Interviewer: The target is a DUF6966 domain-containing protein from Pseudomonas, possibly just one domain of it: MNNYESAVLVLEEMATLLDMAGIRDWAEGLRRVGSYSESEATVLYSAVLRMYGGSGSLSDIVLYHDGKLLKAENDRFDELRSKLYLICR

The starting design is a 67-residue minibinder: PEEVREYHREQFFRKTKAFVERVEALRAAGELTPAVLREQVRDLLAVLSAEGRRLFRRDFPEYYLAQ

Backbone model:
Amino acid sequence: MNNYESAVLVLEEMATLLDMAGIRDWAEGLRRVGSYSESEATVLYSAVLRMYGGSGSLSDIVLYHDGKLLKAENDRFDELRSKLYLICR
Amino acid sequence: PEEVREYHREQFFRKTKAFVERVEALRAAGELTPAVLREQVRDLLAVLSAEGRRLFRRDFPEYYLAQ
């Protein structure tokens, strides 16, 4: 599986976790970025990288359900977030 | 809010432990240059939360100032 295909799959799994936690604006944003074609991969990577590192960025997201922190889902989301950065950097 | 801070702190310790292990492995392999170290710091800071970046400045000031 090439880097583009990996990034798209990671974006979709992250978006699914965000929807589950009710963070729908971020989920929609990740899916929109994931809709770039393989020929547009450089645009996809650049769009992803702009989401990291700032206050209130992708790096700050914590997943909740009914006021409770979702430990396992946060651990998976953090794993995907780190992997996505490394794919796109 | 306390649960969130605890989670971010846990992730900070986990990620900085892995960072130190990676840097030491690169050093042992003779592959740790200033440029490679800067890349490792950049990559860590990108995936830390704002709280994690604050703790990084506190606990690893020499690396933070190199950025």

Where do they meet?

Designer: The binder's first helix runs along target V62, Y64, L69, K71, D75 and D78. Its second faces target S82, Y85 and R89, and its third reaches target G53 and D60. All structures and effects come from a prediction model's assessment of the interface, with nothing measured in a lab.

Interviewer: What does V4->I/A46->R do to the binder?

Designer: It scores level with the start. In helix 2, R46 adds hydrogen bonds to the backbone of target L49 and Y52, while in helix 1, I4 keeps target Y64 but loses V62. The substitutions may offset each other, or both may matter little.

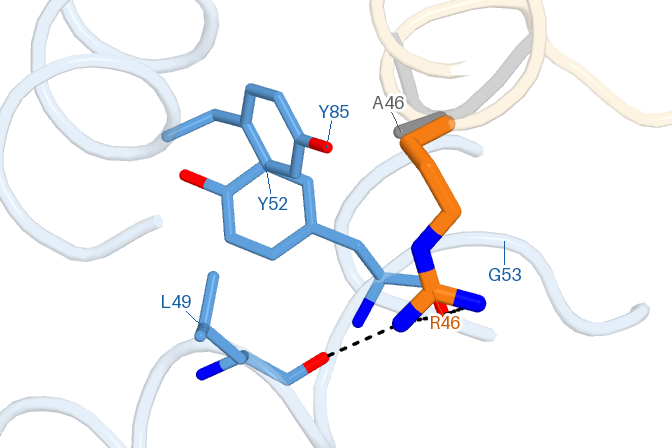
A46->R beside target L49, Y52 and Y85, with the old side chain gray, the new one orange and target residues blue. Dashes in these pictures mark polar contacts in a single prediction; some don't hold up in repeat predictions, and the text doesn't count them.

Interviewer: And S49->L, in the loop after helix 2?

Designer: The predicted effect is strongly negative. Serine only grazes target S59 and D60, and with leucine the binder cannot be placed reliably. There may be too little room for a larger side chain.

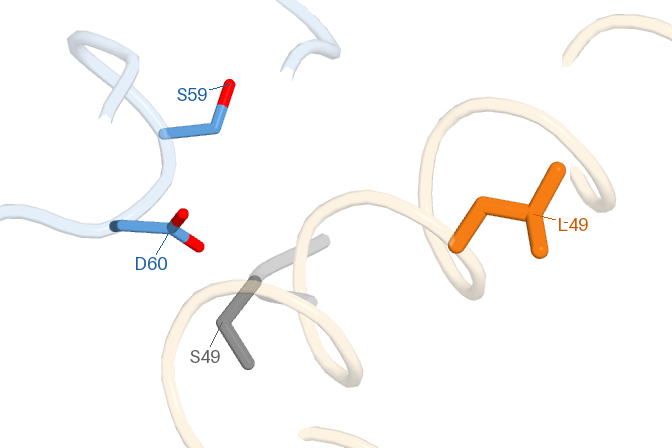
S49->L laid onto the earlier design's pose, near target S59 and D60.

Interviewer: What about S49->K?

Designer: It scores far below the start, again without a trustworthy pose. Lysine could in principle pair with target D60, so the shared result with leucine suggests that size is the problem.

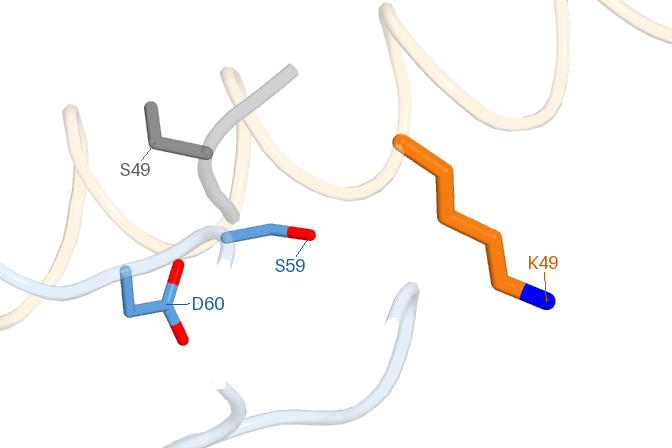
S49->K superimposed on the earlier design's pose, with target S59 and D60.

Interviewer: How does D43->L/A46->G fare?

Designer: It is predicted to bind much more weakly. L43 rests against target L86 and R89, giving up aspartate's hydrogen bond to Y85 and salt bridge with R89. G46 loses its hold on target S59 and Y85 and may loosen helix 2. Binder E39 picks up target R89, apparently without compensating.

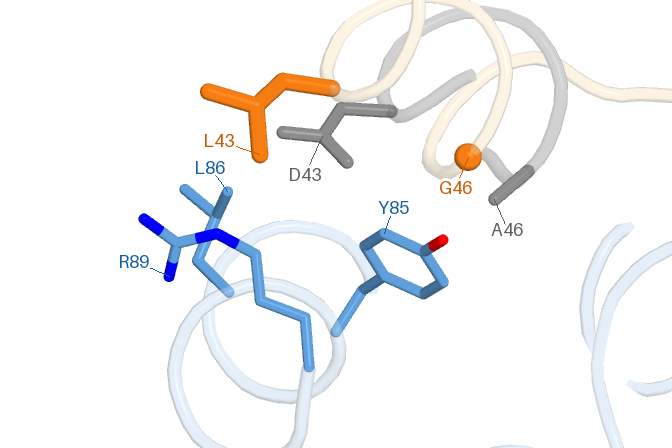
D43->L/A46->G with target Y85, L86 and R89.

Interviewer: And V47->L, on the same helix?

Designer: It scores above the start and becomes the running best. Leucine keeps valine's contacts with target S82 and Y85 and also reaches Y52. Its extra length probably fills the space by the tyrosines better.

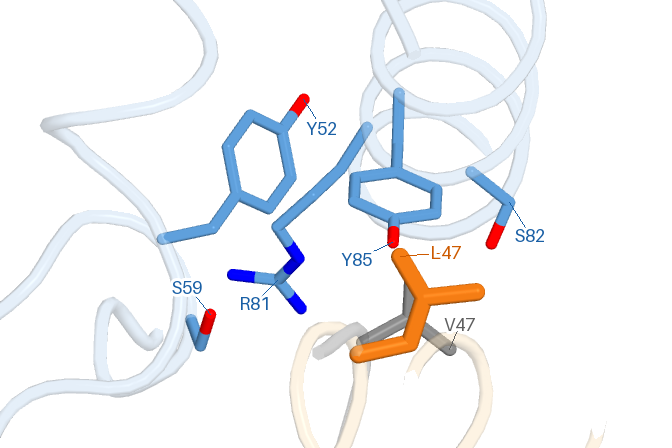
V47->L among target Y52, S82 and Y85.

Interviewer: What happens with Q11->R in helix 1?

Designer: The predicted effect is neutral, so it isn't kept. Glutamine only skims target D75 and D78, whereas arginine forms a salt bridge with D78 and a hydrogen bond to the S59 backbone. Repulsion from nearby target R81 may cancel the benefit.

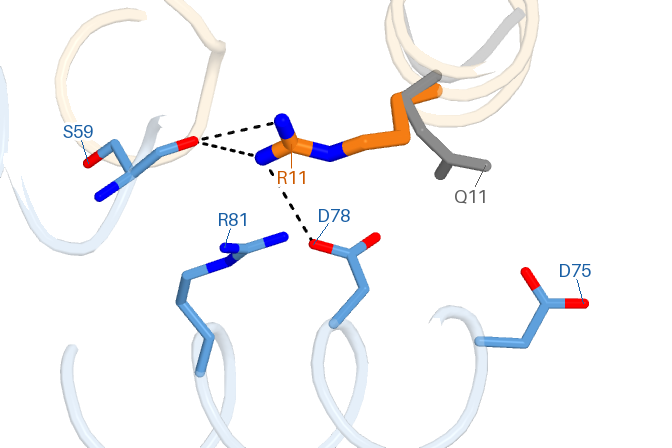
Q11->R with target S59, D75, D78 and R81.

Interviewer: And R42->E/L45->Y?

Designer: That scores below the running best. In helix 2, E42 removes a positive charge near target R89, and Y45 loses leucine's faint contact with target G53. These contacts don't explain the drop, and neither substitution can be singled out.

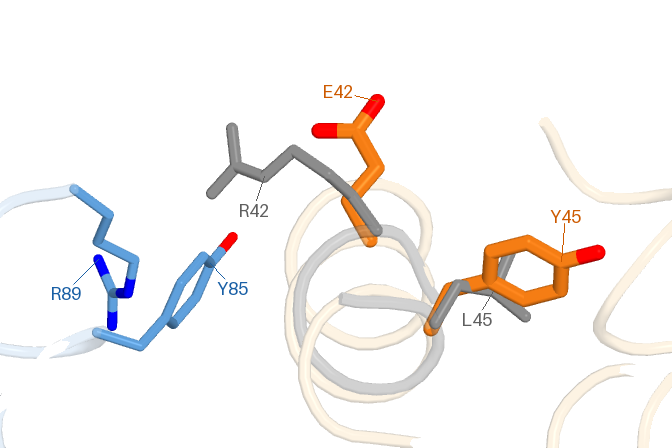
R42->E/L45->Y with target Y85 and R89.

Interviewer: What does Y7->F do?

Designer: Predicted binding is weaker. The ring on helix 1 still lies against target L69 and N74, but the K71 contact goes, along with hydrogen bonds to D75 and the N74 backbone. Tyrosine's hydroxyl seems to anchor this stretch.

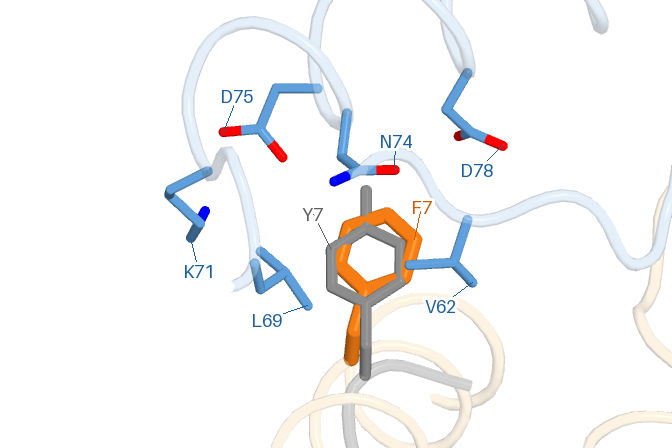
Y7->F near target L69, K71, N74 and D75.

Interviewer: How about Q11->R/K15->H?

Designer: The predicted effect is positive, making this the running best, with L47 retained. R11 again engages target D78 and the S59 backbone, while H15 replaces lysine's salt bridge to D78 with a hydrogen bond. Since R11 alone is neutral, histidine makes the difference in this setting, perhaps by easing the crowding of positive charges around target D78.

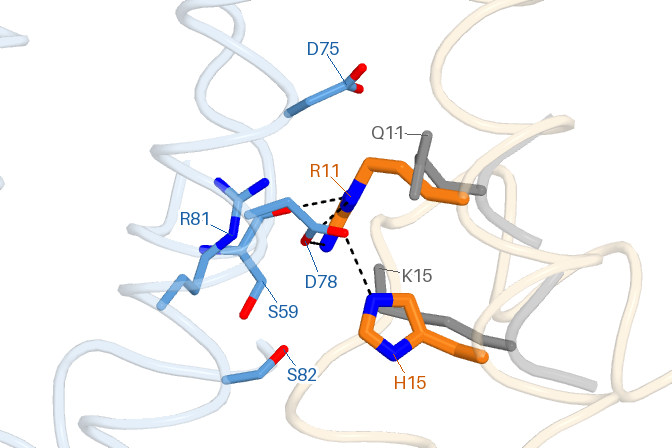
Q11->R/K15->H with target S59, D78, R81 and S82.

Interviewer: And V4->A?

Designer: It scores about the same and is set aside. Valine's packing against target V62 and Y64 gives way to a hydrogen bond from the binder backbone to Y64, so bulk seems optional here.

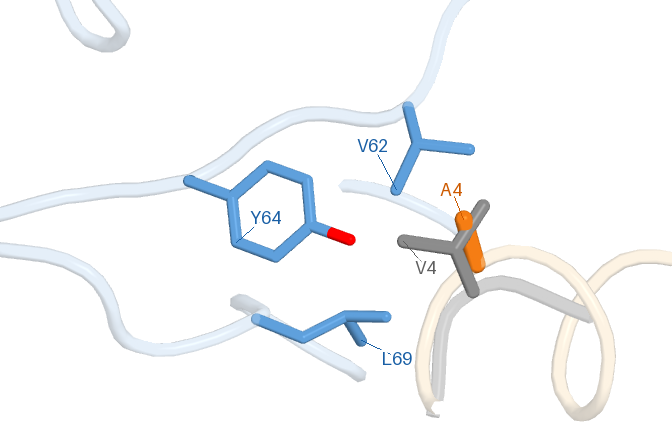
V4->A beside target V62, Y64 and L69.

Interviewer: What comes of L47->I/R53->W?

Designer: The design is predicted to bind more weakly. I47 touches the same target residues as leucine, while W53, in helix 3, lies against target G53 and G54 without arginine's hydrogen bond to the G53 backbone. Binder Y7 also loses target K71 and D75. Either substitution could be responsible.

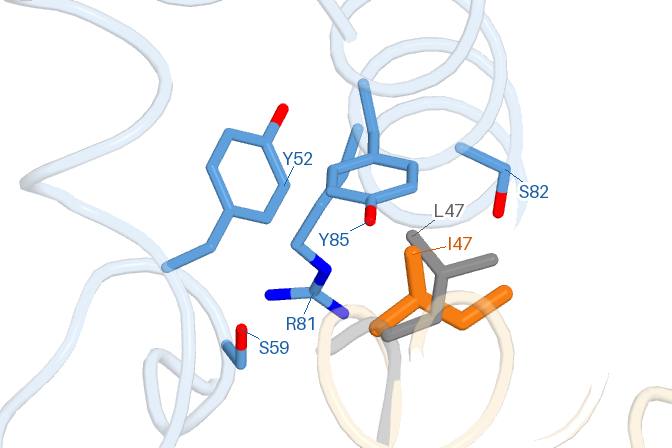
L47->I among target Y52, S82 and Y85.

Interviewer: And E10->R/H15->K?

Designer: It scores below the running best. Position 10 trades a salt bridge with target K71 for one with D75, and K15 pairs with target D78 and bonds to S82. Binder Y7 loses its bonds to the target backbone. Undoing H15 may account for the drop, so the role of R10 is uncertain.

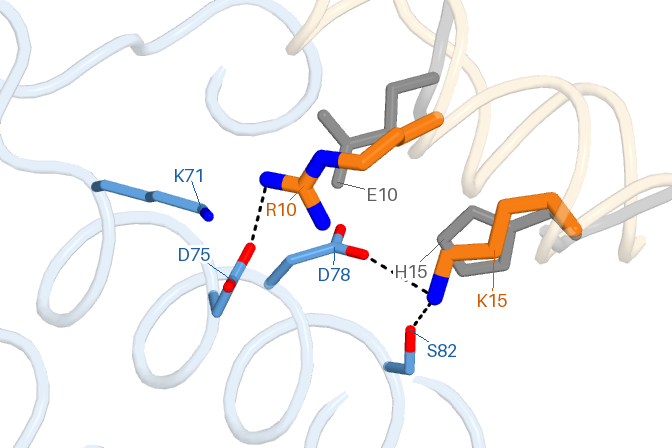
E10->R/H15->K with target K71, D75, D78 and S82.

Interviewer: What about P1->S, at the binder's tip?

Designer: Predicted binding is essentially unchanged. Proline has no lasting contact, and serine merely brushes target Y64.

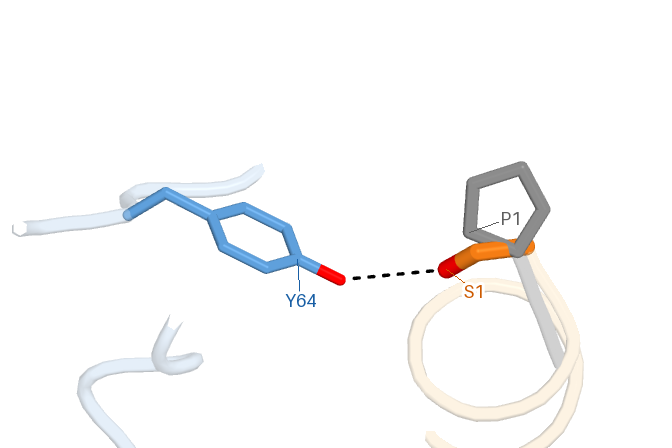
P1->S near target Y64.

Interviewer: And E3->K/R11->P?

Designer: The predicted effect is large and negative. K3 loses glutamate's contact with target L69, and P11 gives up arginine's bonds to target S59 and D78. Proline lacks a backbone amide hydrogen and may distort helix 1, which would fit binder Y7 losing target K71 and D75, though its effect isn't isolated.

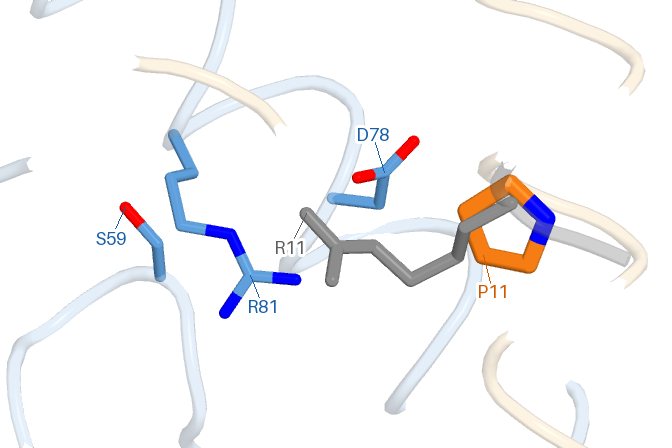
R11->P with target S59, D78 and R81.

Interviewer: How does V41->I/A50->S compare?

Designer: It roughly ties with the running best, which stays. Position 41 has no stable target contact either way. In helix 3, S50 keeps the backbone bond to target D60 and adds one from its hydroxyl, while binder S49 slips off D60. An extra hydrogen bond may gain little when it replaces one with water.

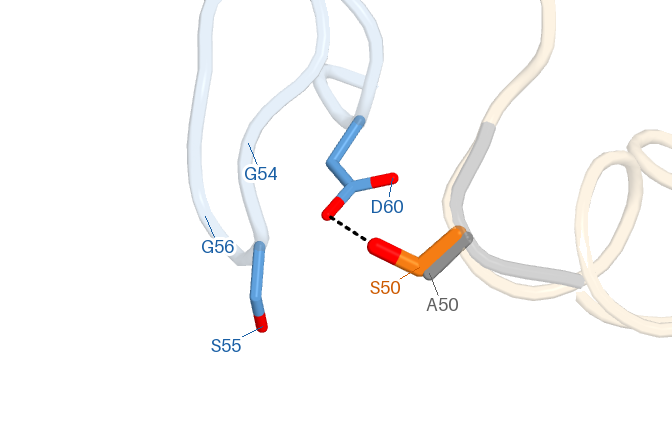
A50->S near target G54, S55 and D60.

Interviewer: And R42->I/L48->F?

Designer: Weaker binding is predicted. Before and after, binder position 42 only grazes target Y85, and loop position 48 only grazes target S59. Binder R14 now sits near the like charge of target K71, but the contacts offer no clear cause.

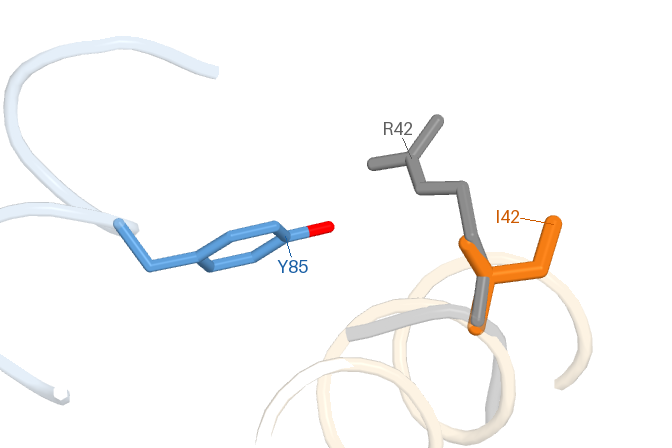
R42->I beside target Y85.

Interviewer: What does E39->R do?

Designer: The predicted effect is neutral. Neither side chain at this helix 2 position holds on to the target, which probably explains why reversing the charge is tolerated.

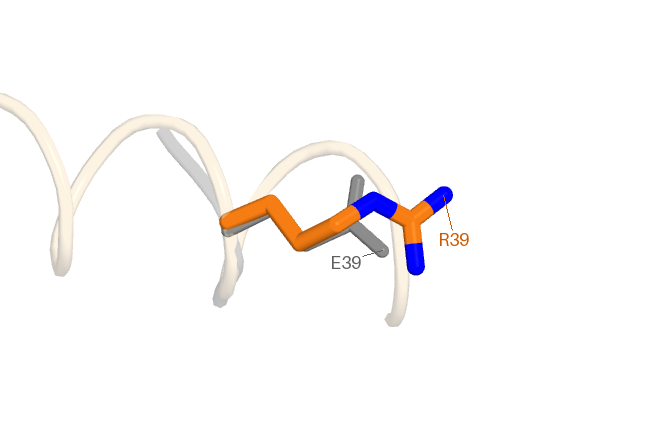
E39->R, with no target residue close enough to draw.

Interviewer: And L65->R, in helix 4?

Designer: It scores on a par with the running best and isn't kept. Neither leucine nor arginine makes a persistent contact with the target.

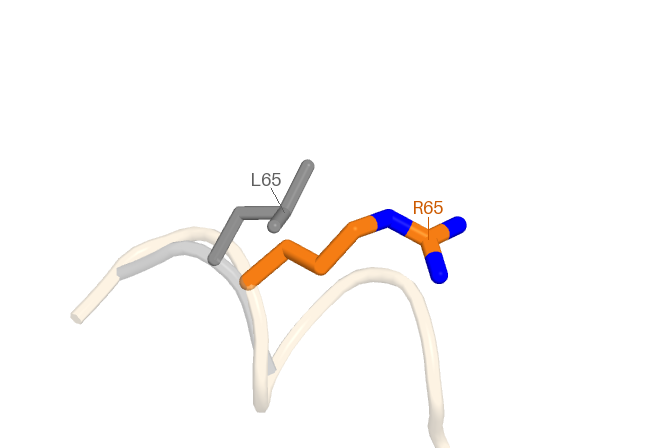
L65->R, with no target residue within drawing range.

Interviewer: Which design is best overall?

Designer: The one carrying Q11->R/K15->H/V47->L. It has a confidently modelled interface and is predicted to bind much more tightly than the start: PEEVREYHRERFFRHTKAFVERVEALRAAGELTPAVLREQVRDLLALLSAEGRRLFRRDFPEYYLAQ

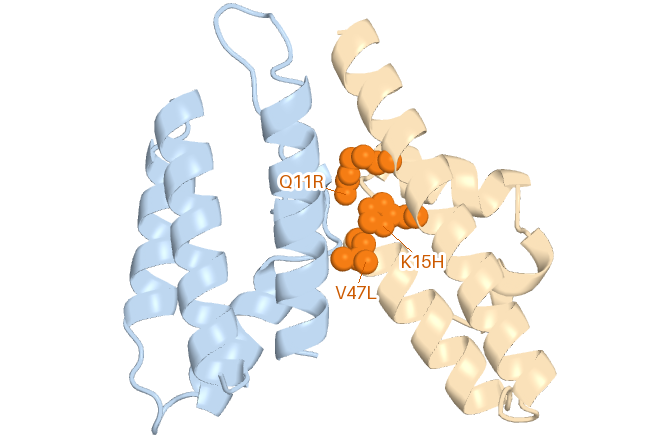
The whole final complex, with the target pale blue, the binder pale orange and side chains that differ from the start as orange spheres.

Interviewer: So what does this target want from a binder?

Designer: On helix 1, the predictions favor a tyrosine at 7, with its ring on target L69 and its hydroxyl available to N74 and D75. Around target D78 they favor binder R11 and R14 accompanied by histidine rather than lysine at 15, while binder E10 pairs with target K71.

On helix 2, they favor leucine at 47 against target Y52, S82 and Y85. The best design also keeps an acidic D43 for target Y85 and R89, and A46 against Y85. Beyond that helix, it keeps a small S49 beside target D60, and R53 bonded to the backbone of target G53.

They disfavor bulk at 49 and removing the hydroxyl at 7. Paired substitutions also argue, less directly, against proline within helix 1 and against stripping the contacts at 43 and 46. Binder positions 1, 4, 39 and 65 look tolerant, and an added hydrogen bond or salt bridge does not by itself ensure tighter predicted binding.